A lone lysine stands out among the small, aromatic and acidic side chains on one face of a DUF1425 domain-containing protein from Acidobacteriota. That face, built mostly of beta strands, is the target for the nanobody followed here. All structures and outcomes below are computed predictions, and none has been tested in the lab.

The target sequence: MQFQKAAALFLLLIALAGCRSRYIATTITNDTASPVSVVQVDYPSASFGTQSLAPGQTFSYRFKIQGSGLVKMTWLTADRKEMHANGPTLSEGQEGQLAIHLRANADPTFAFTSINGR

The starting nanobody: EVQLVESGGGLVQPGGSLRLSCAASGFTFSDIFSIGWVRRAPGKGEELVARINLYNGRTSYADSVKGRFTISADISKNTAYLQMNSLRVEDTAVYYCAKILFLANLGRVFILYWGQGTLVTVSS

The two are predicted to dock like this:
């Protein structure tokens, strides 16, 4: 009798853990000496961004990961030039942190750190 | 160098339909952008009536046109469309295709380039 109740509780706890949403915690930092504007990130399940990002400033946003695909980024320079970059390909079920750094005269860096191996 | 050319406007009776087209040059729809349709009615400000995200295909509509207008894009033809059904007199405006950036988490639109516009007149 105790084994059946313990097994049922264990299965319930597994089911609850397996149903939680997964998020990518994103940061975007402007490591240039000039402000940028209209900084946008697109993923199959999310589109988000900030209207402006001053030199040294960081914008943070968490998005729910659904579907698999490329992280895409756009922004405007101080002289209103459109800039584009491709980040990593992420997969549904991934969870962790995506750190993005805008750099002067170079492509942004994208660093993804998974918080689990699941 | 970026150009947006609208077509398909005209005179139509209330309840009628029109399909607007927007041909783009100087950039490709395969890039990460939104295309929007903005209208300007006489004596009124600008209203973003529809937009589409060219990467993930997500759309949004102004409440005034929701359920009646449909935005779409053909990536291979570098062309966007606005299907306008159940037209009303208050839909009378110049309709502009626009290359936009859209911050969905903020509901903010930034217009980068405008087309020349096409006139839609809804009148009995």
């Amino acid at each position: 009798m105790q084994f059946q109740k313990a097994a049922a509780l264990f299965l319930l706890l597994i089911a609850l853990a397996g149903c939680r949403s997964r998020y990518i915690a994103t940061t975007i930092t402007n490591d240039t000496a000039s402000p940028v504007s209209v900084v946008q990130v697109d993923y199959p399940s999310a589109s988000f961004g900030t209207q402006s990002l001053a030199p040294g400033q960081t914008f943070s946003y968490r998005f729910k990961i659904q579907g698999s695909g490329l992280v895409k980024m756009t922004w405007l320079t101080a002289d209103r030039k459109e800039m584009h970059a491709n980040g990593p390909t992420l997969s549904e079920g991934q969870e962790g942190q995506l750190a993005i750094h805008l750099r002067a005269n170079a492509d942004p860096t994208f660093a993804f750190t998974s918080i689990n191996g699941r | 160098e970026v150009q947006l050319v609208e077509s398909g406007g005209g005179l139509v009776q209330p309840g009628g339909s029109l399909r607007l087209s927007c041909a783009a040059s100087g950039f490709t729809f395969s890039d990460i952008f939104s295309i929007g349709w903005v209208r300007r009615a006489p004596g009124k400000g600008e209203e973003l009536v529809a937009r589409i995200n060219l990467y993930n295909g997500r759309t949004s509509y102004a409440d005034s046109v929701k359920g009646r207008f449909t935005i779409s894009a053909d990536i291979s033809k570098n062309t966007a469309y606005l299907q306008m059904n159940s037209l009303r007199v208050e839909d009378t405006a110049v309709y502009y295709c626009a290359k936009i950036l859209f911050l969905a988490n903020l509901g903010r639109v930034f217009i980068l380039y405008w087309g020349q516009g096409t006139l839609v007149t809804v009148s009995s």

The lysine is target K72, and the nanobody's first two binding loops, CDR1 and CDR2, meet around it. The third, CDR3, stretches from target E82 to target F48. Each variant alters the working design, meaning the best nanobody so far, and is compared with it.

What happens with L to R at position 101, in CDR3?

Result: Predicted affinity is higher, and R101 joins the working design. The leucine rests against target V38 and L76. Arginine keeps V38, trades L76 for packing and a hydrogen bond with target T74, and forms a salt bridge with target E82. Its greasy stem and charged tip seem well suited to a nonpolar patch beside an acid.

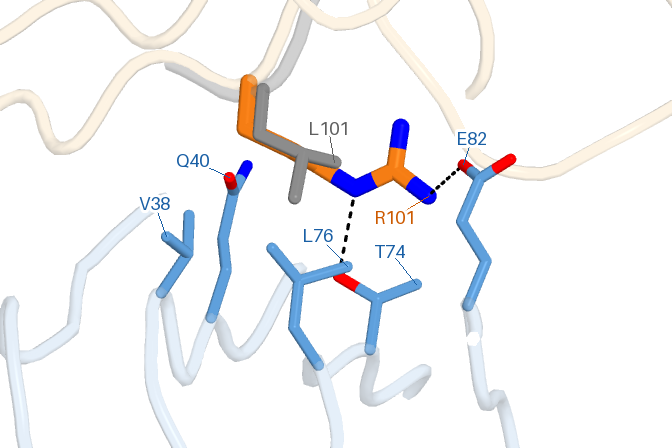
L to R at position 101, with the old side chain in gray, the new one in orange, and target V38, T74, L76 and E82 in blue. Dashes in these pictures mark polar contacts in a single prediction; the text follows the consensus of the predictions, so the two can differ.

How about L to E at position 103 with L to M at position 112, both in CDR3?

Result: The variant ranks far lower. Binder L103 lies across target Q40, G49, T50 and Q51, whereas glutamate only touches T50 and hydrogen bonds to the Q51 backbone. Binder M112 keeps contact with target E82 and adds L76. Lost packing at 103 is a plausible cause, though the changes are not tested separately.

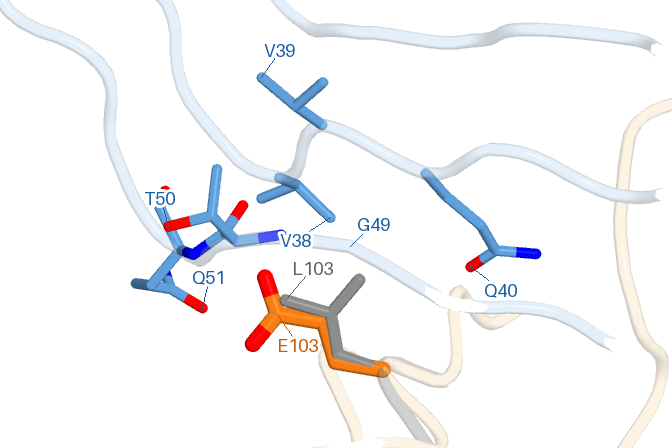
L to E at position 103, beside target Q40, G49, T50 and Q51.

What does N to V at position 105, further along CDR3, do?

Result: The modelled interface deteriorates sharply. Asparagine sits against target F48 and Y61 while hydrogen bonding to the backbone of target G49. Valine retains only Y61. Its branched hydrocarbon cannot supply that bond, which probably accounts for part of the loss.

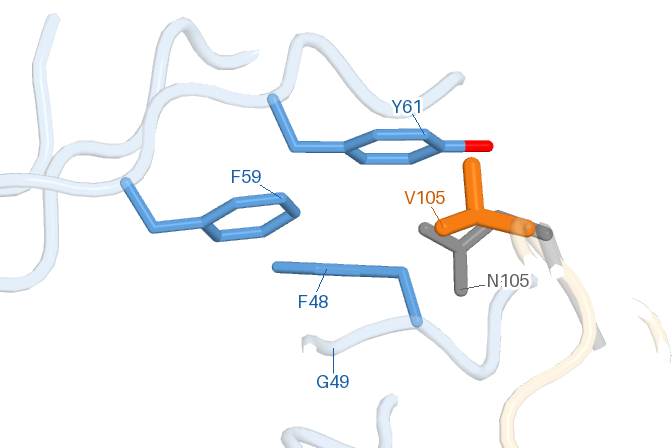
N to V at position 105, near target F48, G49, F59 and Y61.

What comes of I to Y at position 32 in CDR1, together with F to Y at position 102 in CDR3?

Result: This variant is predicted to bind more tightly, and both tyrosines are carried forward. Binder Y32 keeps the isoleucine's contacts with target K72 and T74 and extends to H84 and N86, hydrogen bonding to the latter. Position 102 goes from grazing target Q40 to making a backbone hydrogen bond with it. Either change could contribute.

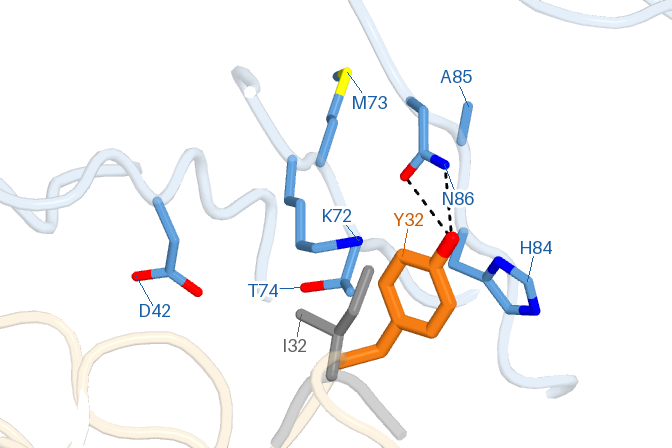
I to Y at position 32, among target K72, T74, H84 and N86.

How does T to D at position 28, in CDR1, fare?

Result: It ranks worse. Neither residue makes lasting contact with the target, so there is no direct explanation. Nearby, binder D31 loses its packing and salt bridge with target K72, and binder Y32 leaves target T74. The added negative charge may unsettle the loop.

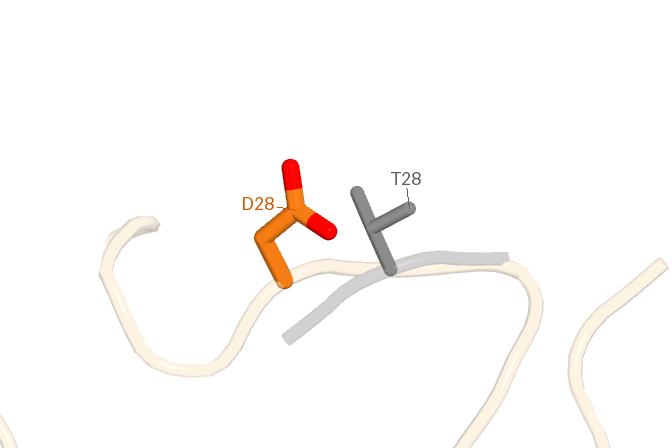
T to D at position 28, with no target residue close enough to draw.

What about Y to L at position 55, in CDR2?

Result: Predicted affinity is much lower. The tyrosine nestles among target D42, Y43, P44, L70 and K72 and hydrogen bonds to the L70 backbone. Leucine, shorter and without a hydroxyl, only brushes D42, Y43 and K72. Neighbouring binder N56 also loses its hold on target Y43 and P44, suggesting that the tyrosine helps seat the loop.

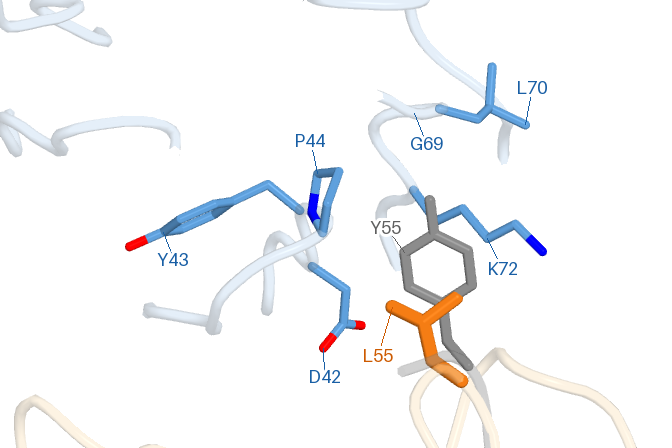
Y to L at position 55, surrounded by target D42, Y43, P44, L70 and K72.

And Y to M at position 55, paired with L to Q at position 112?

Result: The pair ranks far worse. Methionine reaches target D42, Y43 and K72, but misses P44 and L70 and makes no bond to the L70 backbone. In CDR3, the leucine's packing against target L76 gives way to a glutamine that hardly meets L76 or E82. Both sites lose contact, so both may be responsible.

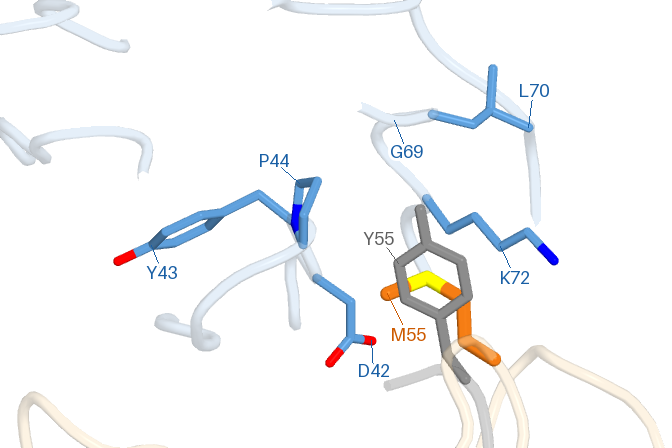
Y to M at position 55, with target D42, Y43, L70 and K72.

What is the effect of L to P at position 103?

Result: The modelled interface improves, and the working design takes on P103. Proline keeps target Q40 and G49 and exchanges T50 for F48. On either side, binder Y102 and A104 gain backbone hydrogen bonds to target S47, while binder L106 settles against target G49. Proline restricts its own backbone, and here it may hold CDR3 in a shape that matches the target strand.

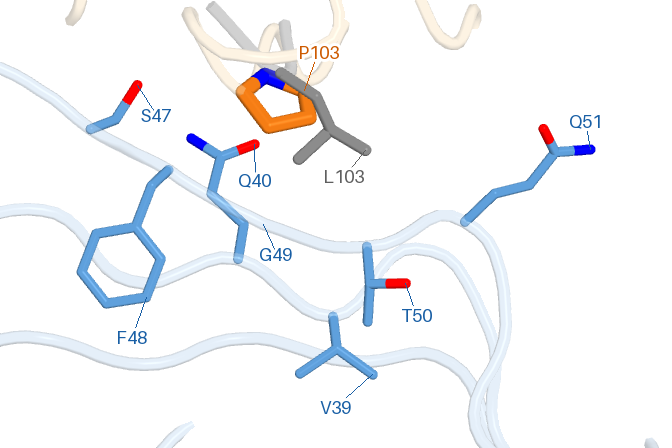
L to P at position 103, alongside target Q40, S47, F48, G49 and T50.

What follows from Y to I at position 32 plus Y to L at position 102?

Result: The nanobody is predicted to bind far more weakly. Binder I32 still touches target T74 and H84, but gives up K72 and the hydrogen bond to N86. Binder L102 preserves the backbone bonds to target Q40 and S47, so the more visible loss is in CDR1.

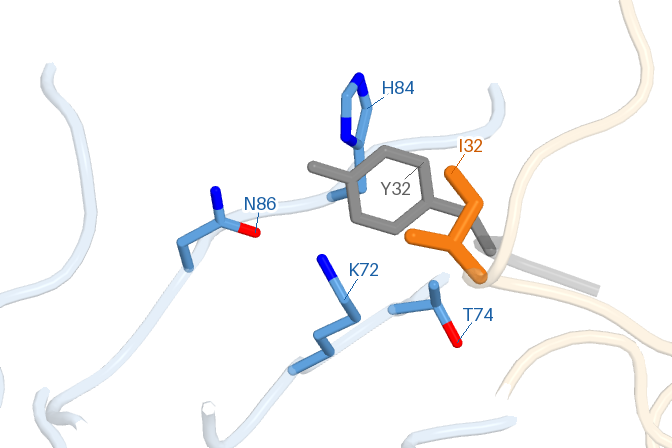
Y to I at position 32, facing target K72, T74, H84 and N86.

What does Y to I at position 32 do alone?

Result: It ranks lower. Isoleucine now touches only target H84, which supports the idea that tyrosine's reach and hydroxyl are useful here. The drop is smaller than for the previous pair, implying that leucine at 102 also carries a cost, although its own contacts do not show why.

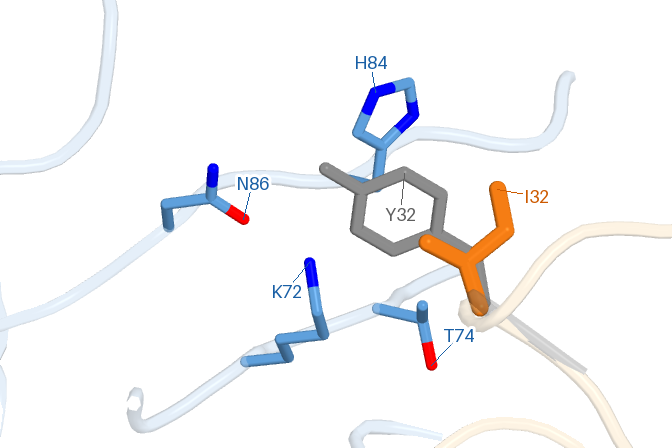
Y to I at position 32, with target K72, T74, H84 and N86 nearby.

How do N to L at position 105 and F to W at position 110, both in CDR3, work together?

Result: The modelled interface deteriorates greatly. Binder L105 touches target F59 and Y61 but, like valine, loses F48 and the bond to the G49 backbone. Binder Y102 also loses its bond to target S47. Binder W110 keeps target V38 and Q51 and adds R80. Given the valine result, position 105 is the likelier cause.

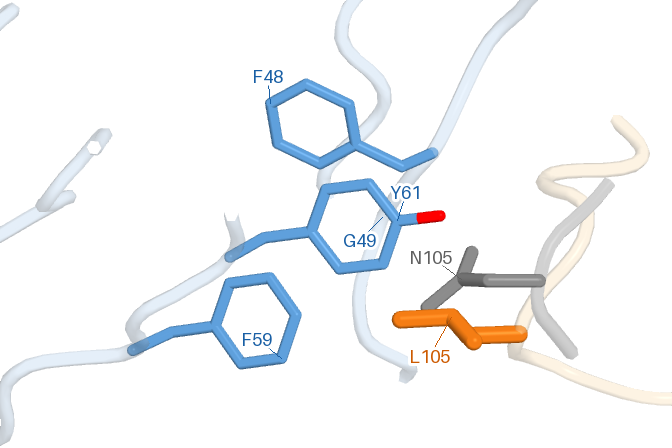
N to L at position 105, next to target F48, G49, F59 and Y61.

What about Y to R at position 55 in CDR2, with R to I at position 108 in CDR3?

Result: Predicted affinity is far lower. Binder R55 hydrogen bonds to the backbone of target D42 and L70 but lacks the ring's packing, and binder N53 and N56 lose bonds to target D42 and Y43. Binder I108 cannot reproduce the arginine's hydrogen bond to target Q51. Polar contacts alone may be insufficient at 55, though the second change clouds that reading.

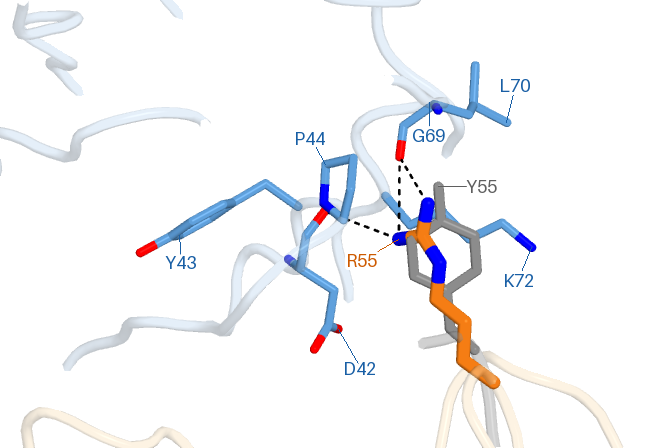
Y to R at position 55, close to target D42, Y43, L70 and K72.

What happens in CDR2 with N to D at position 56 and R to G at position 58?

Result: This combination ranks worse. Binder N56 hydrogen bonds to the backbone of target Y43 and A46 and leans on P44. Aspartate, which lacks the amide's hydrogen bond donor, merely skims P44. Glycine removes the packing and hydrogen bond that binder R58 makes with target S45. This stretch of target backbone appears to favor donors.

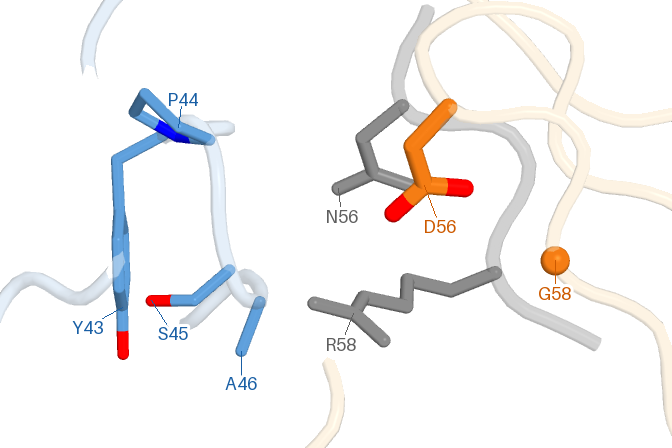
N to D at position 56 and R to G at position 58, by target Y43, P44, S45 and A46.

How does Y to F at position 55 fare alongside P to S at position 103?

Result: Binding is predicted to be much weaker. Phenylalanine keeps a ring against target D42, Y43 and K72 but, without the hydroxyl, loses L70 entirely. Serine hydrogen bonds to target Q40 and touches F48, yet leaves G49, and binder A104 loses its backbone bond to target S47. The missing hydroxyl and a looser CDR3 could both matter.

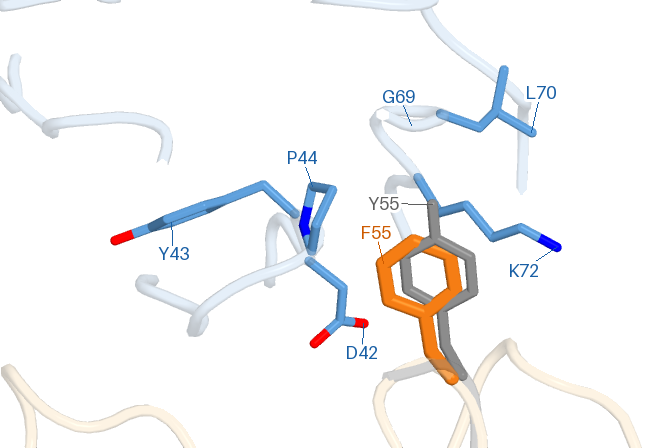
Y to F at position 55, amid target D42, Y43, L70 and K72.

What comes of Y to K at position 55 with P to L at position 103?

Result: The variant ranks much lower. The nanobody shifts on the target, and binder K55 finds no stable partner, perhaps because target K72 repels it. Binder D31 loses its salt bridge to that same lysine. Leucine at 103 returns to target T50 in place of F48, undoing an earlier favorable change.

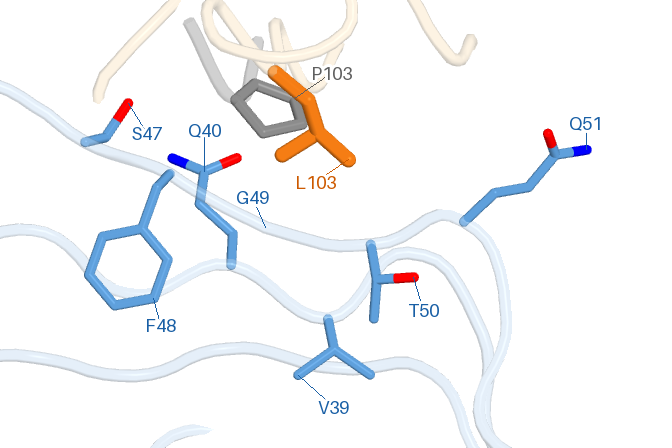
P to L at position 103, near target Q40, F48, G49 and T50.

What do Y to T at position 102 and L to K at position 112 do to CDR3?

Result: The modelled interface deteriorates severely. Binder T102 keeps the backbone bonds to target Q40 and S47, while binder K112 leaves target L76 for E82 without forming a salt bridge. These modest differences do not readily explain so large a drop.

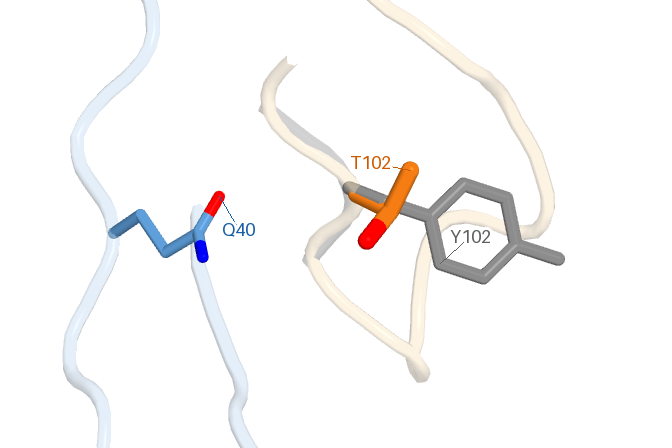
Y to T at position 102, beside target Q40.

And what about Y to G at position 32?

Result: Predicted affinity is lower. With no side chain, glycine scarcely reaches target K72 and loses T74, H84 and N86. Adjacent binder D31 also loses its salt bridge with target K72, so the tyrosine may steady CDR1 as well as cover the surface.

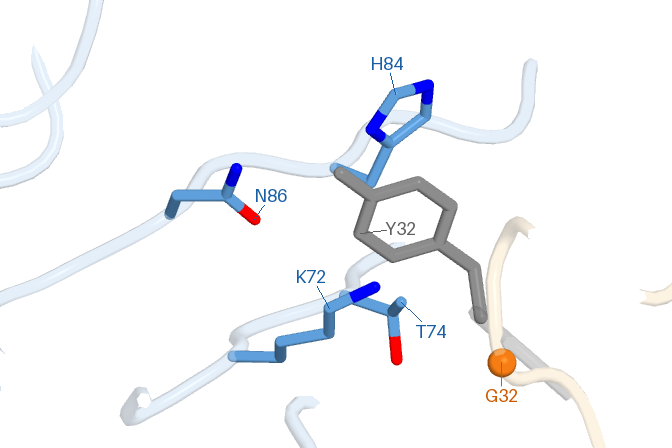
Y to G at position 32, opposite target K72, T74, H84 and N86.

The best design overall combines I to Y at position 32, L to R at position 101, F to Y at position 102 and L to P at position 103. It ranks far higher than the starting nanobody, and its interface is predicted with confidence.

Its sequence: EVQLVESGGGLVQPGGSLRLSCAASGFTFSDYFSIGWVRRAPGKGEELVARINLYNGRTSYADSVKGRFTISADISKNTAYLQMNSLRVEDTAVYYCAKIRYPANLGRVFILYWGQGTLVTVSS

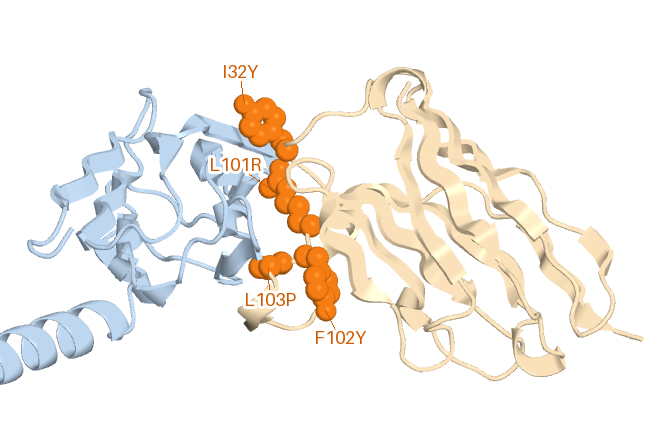
The final complex, with the target in pale blue, the binder in pale orange, and side chains that differ from the start as orange spheres.

For this target, the predictions favor binder tyrosines flanking target K72. Y55 combines ring packing with a hydrogen bond to the target L70 backbone, and every variant replacing it ranks far worse, although only leucine is tested alone. Y32 reaches across to target H84 and N86. Around them, the modelled interface uses an acid at binder position 31 to pair with target K72, and hydrogen bond donors at 53, 56 and 58 along target D42 to A46.

In CDR3, the predictions favor arginine at 101, joining binder K99 at target E82, and proline at 103, with its neighbours' backbones bonded to target Q40 and S47. Position 105 does best with a small amide that can bond to the target G49 backbone. Binder Y102, R108, F110 and L112 also look worth keeping, though the evidence comes from paired changes.

The predictions argue against shrinking the tyrosines at 32 and 55, putting an aliphatic side chain at 105, giving up the proline, or adding an acid at 28. Across the site, they tend to reward side chains that pack against the strands and also bring a polar group to a matching partner.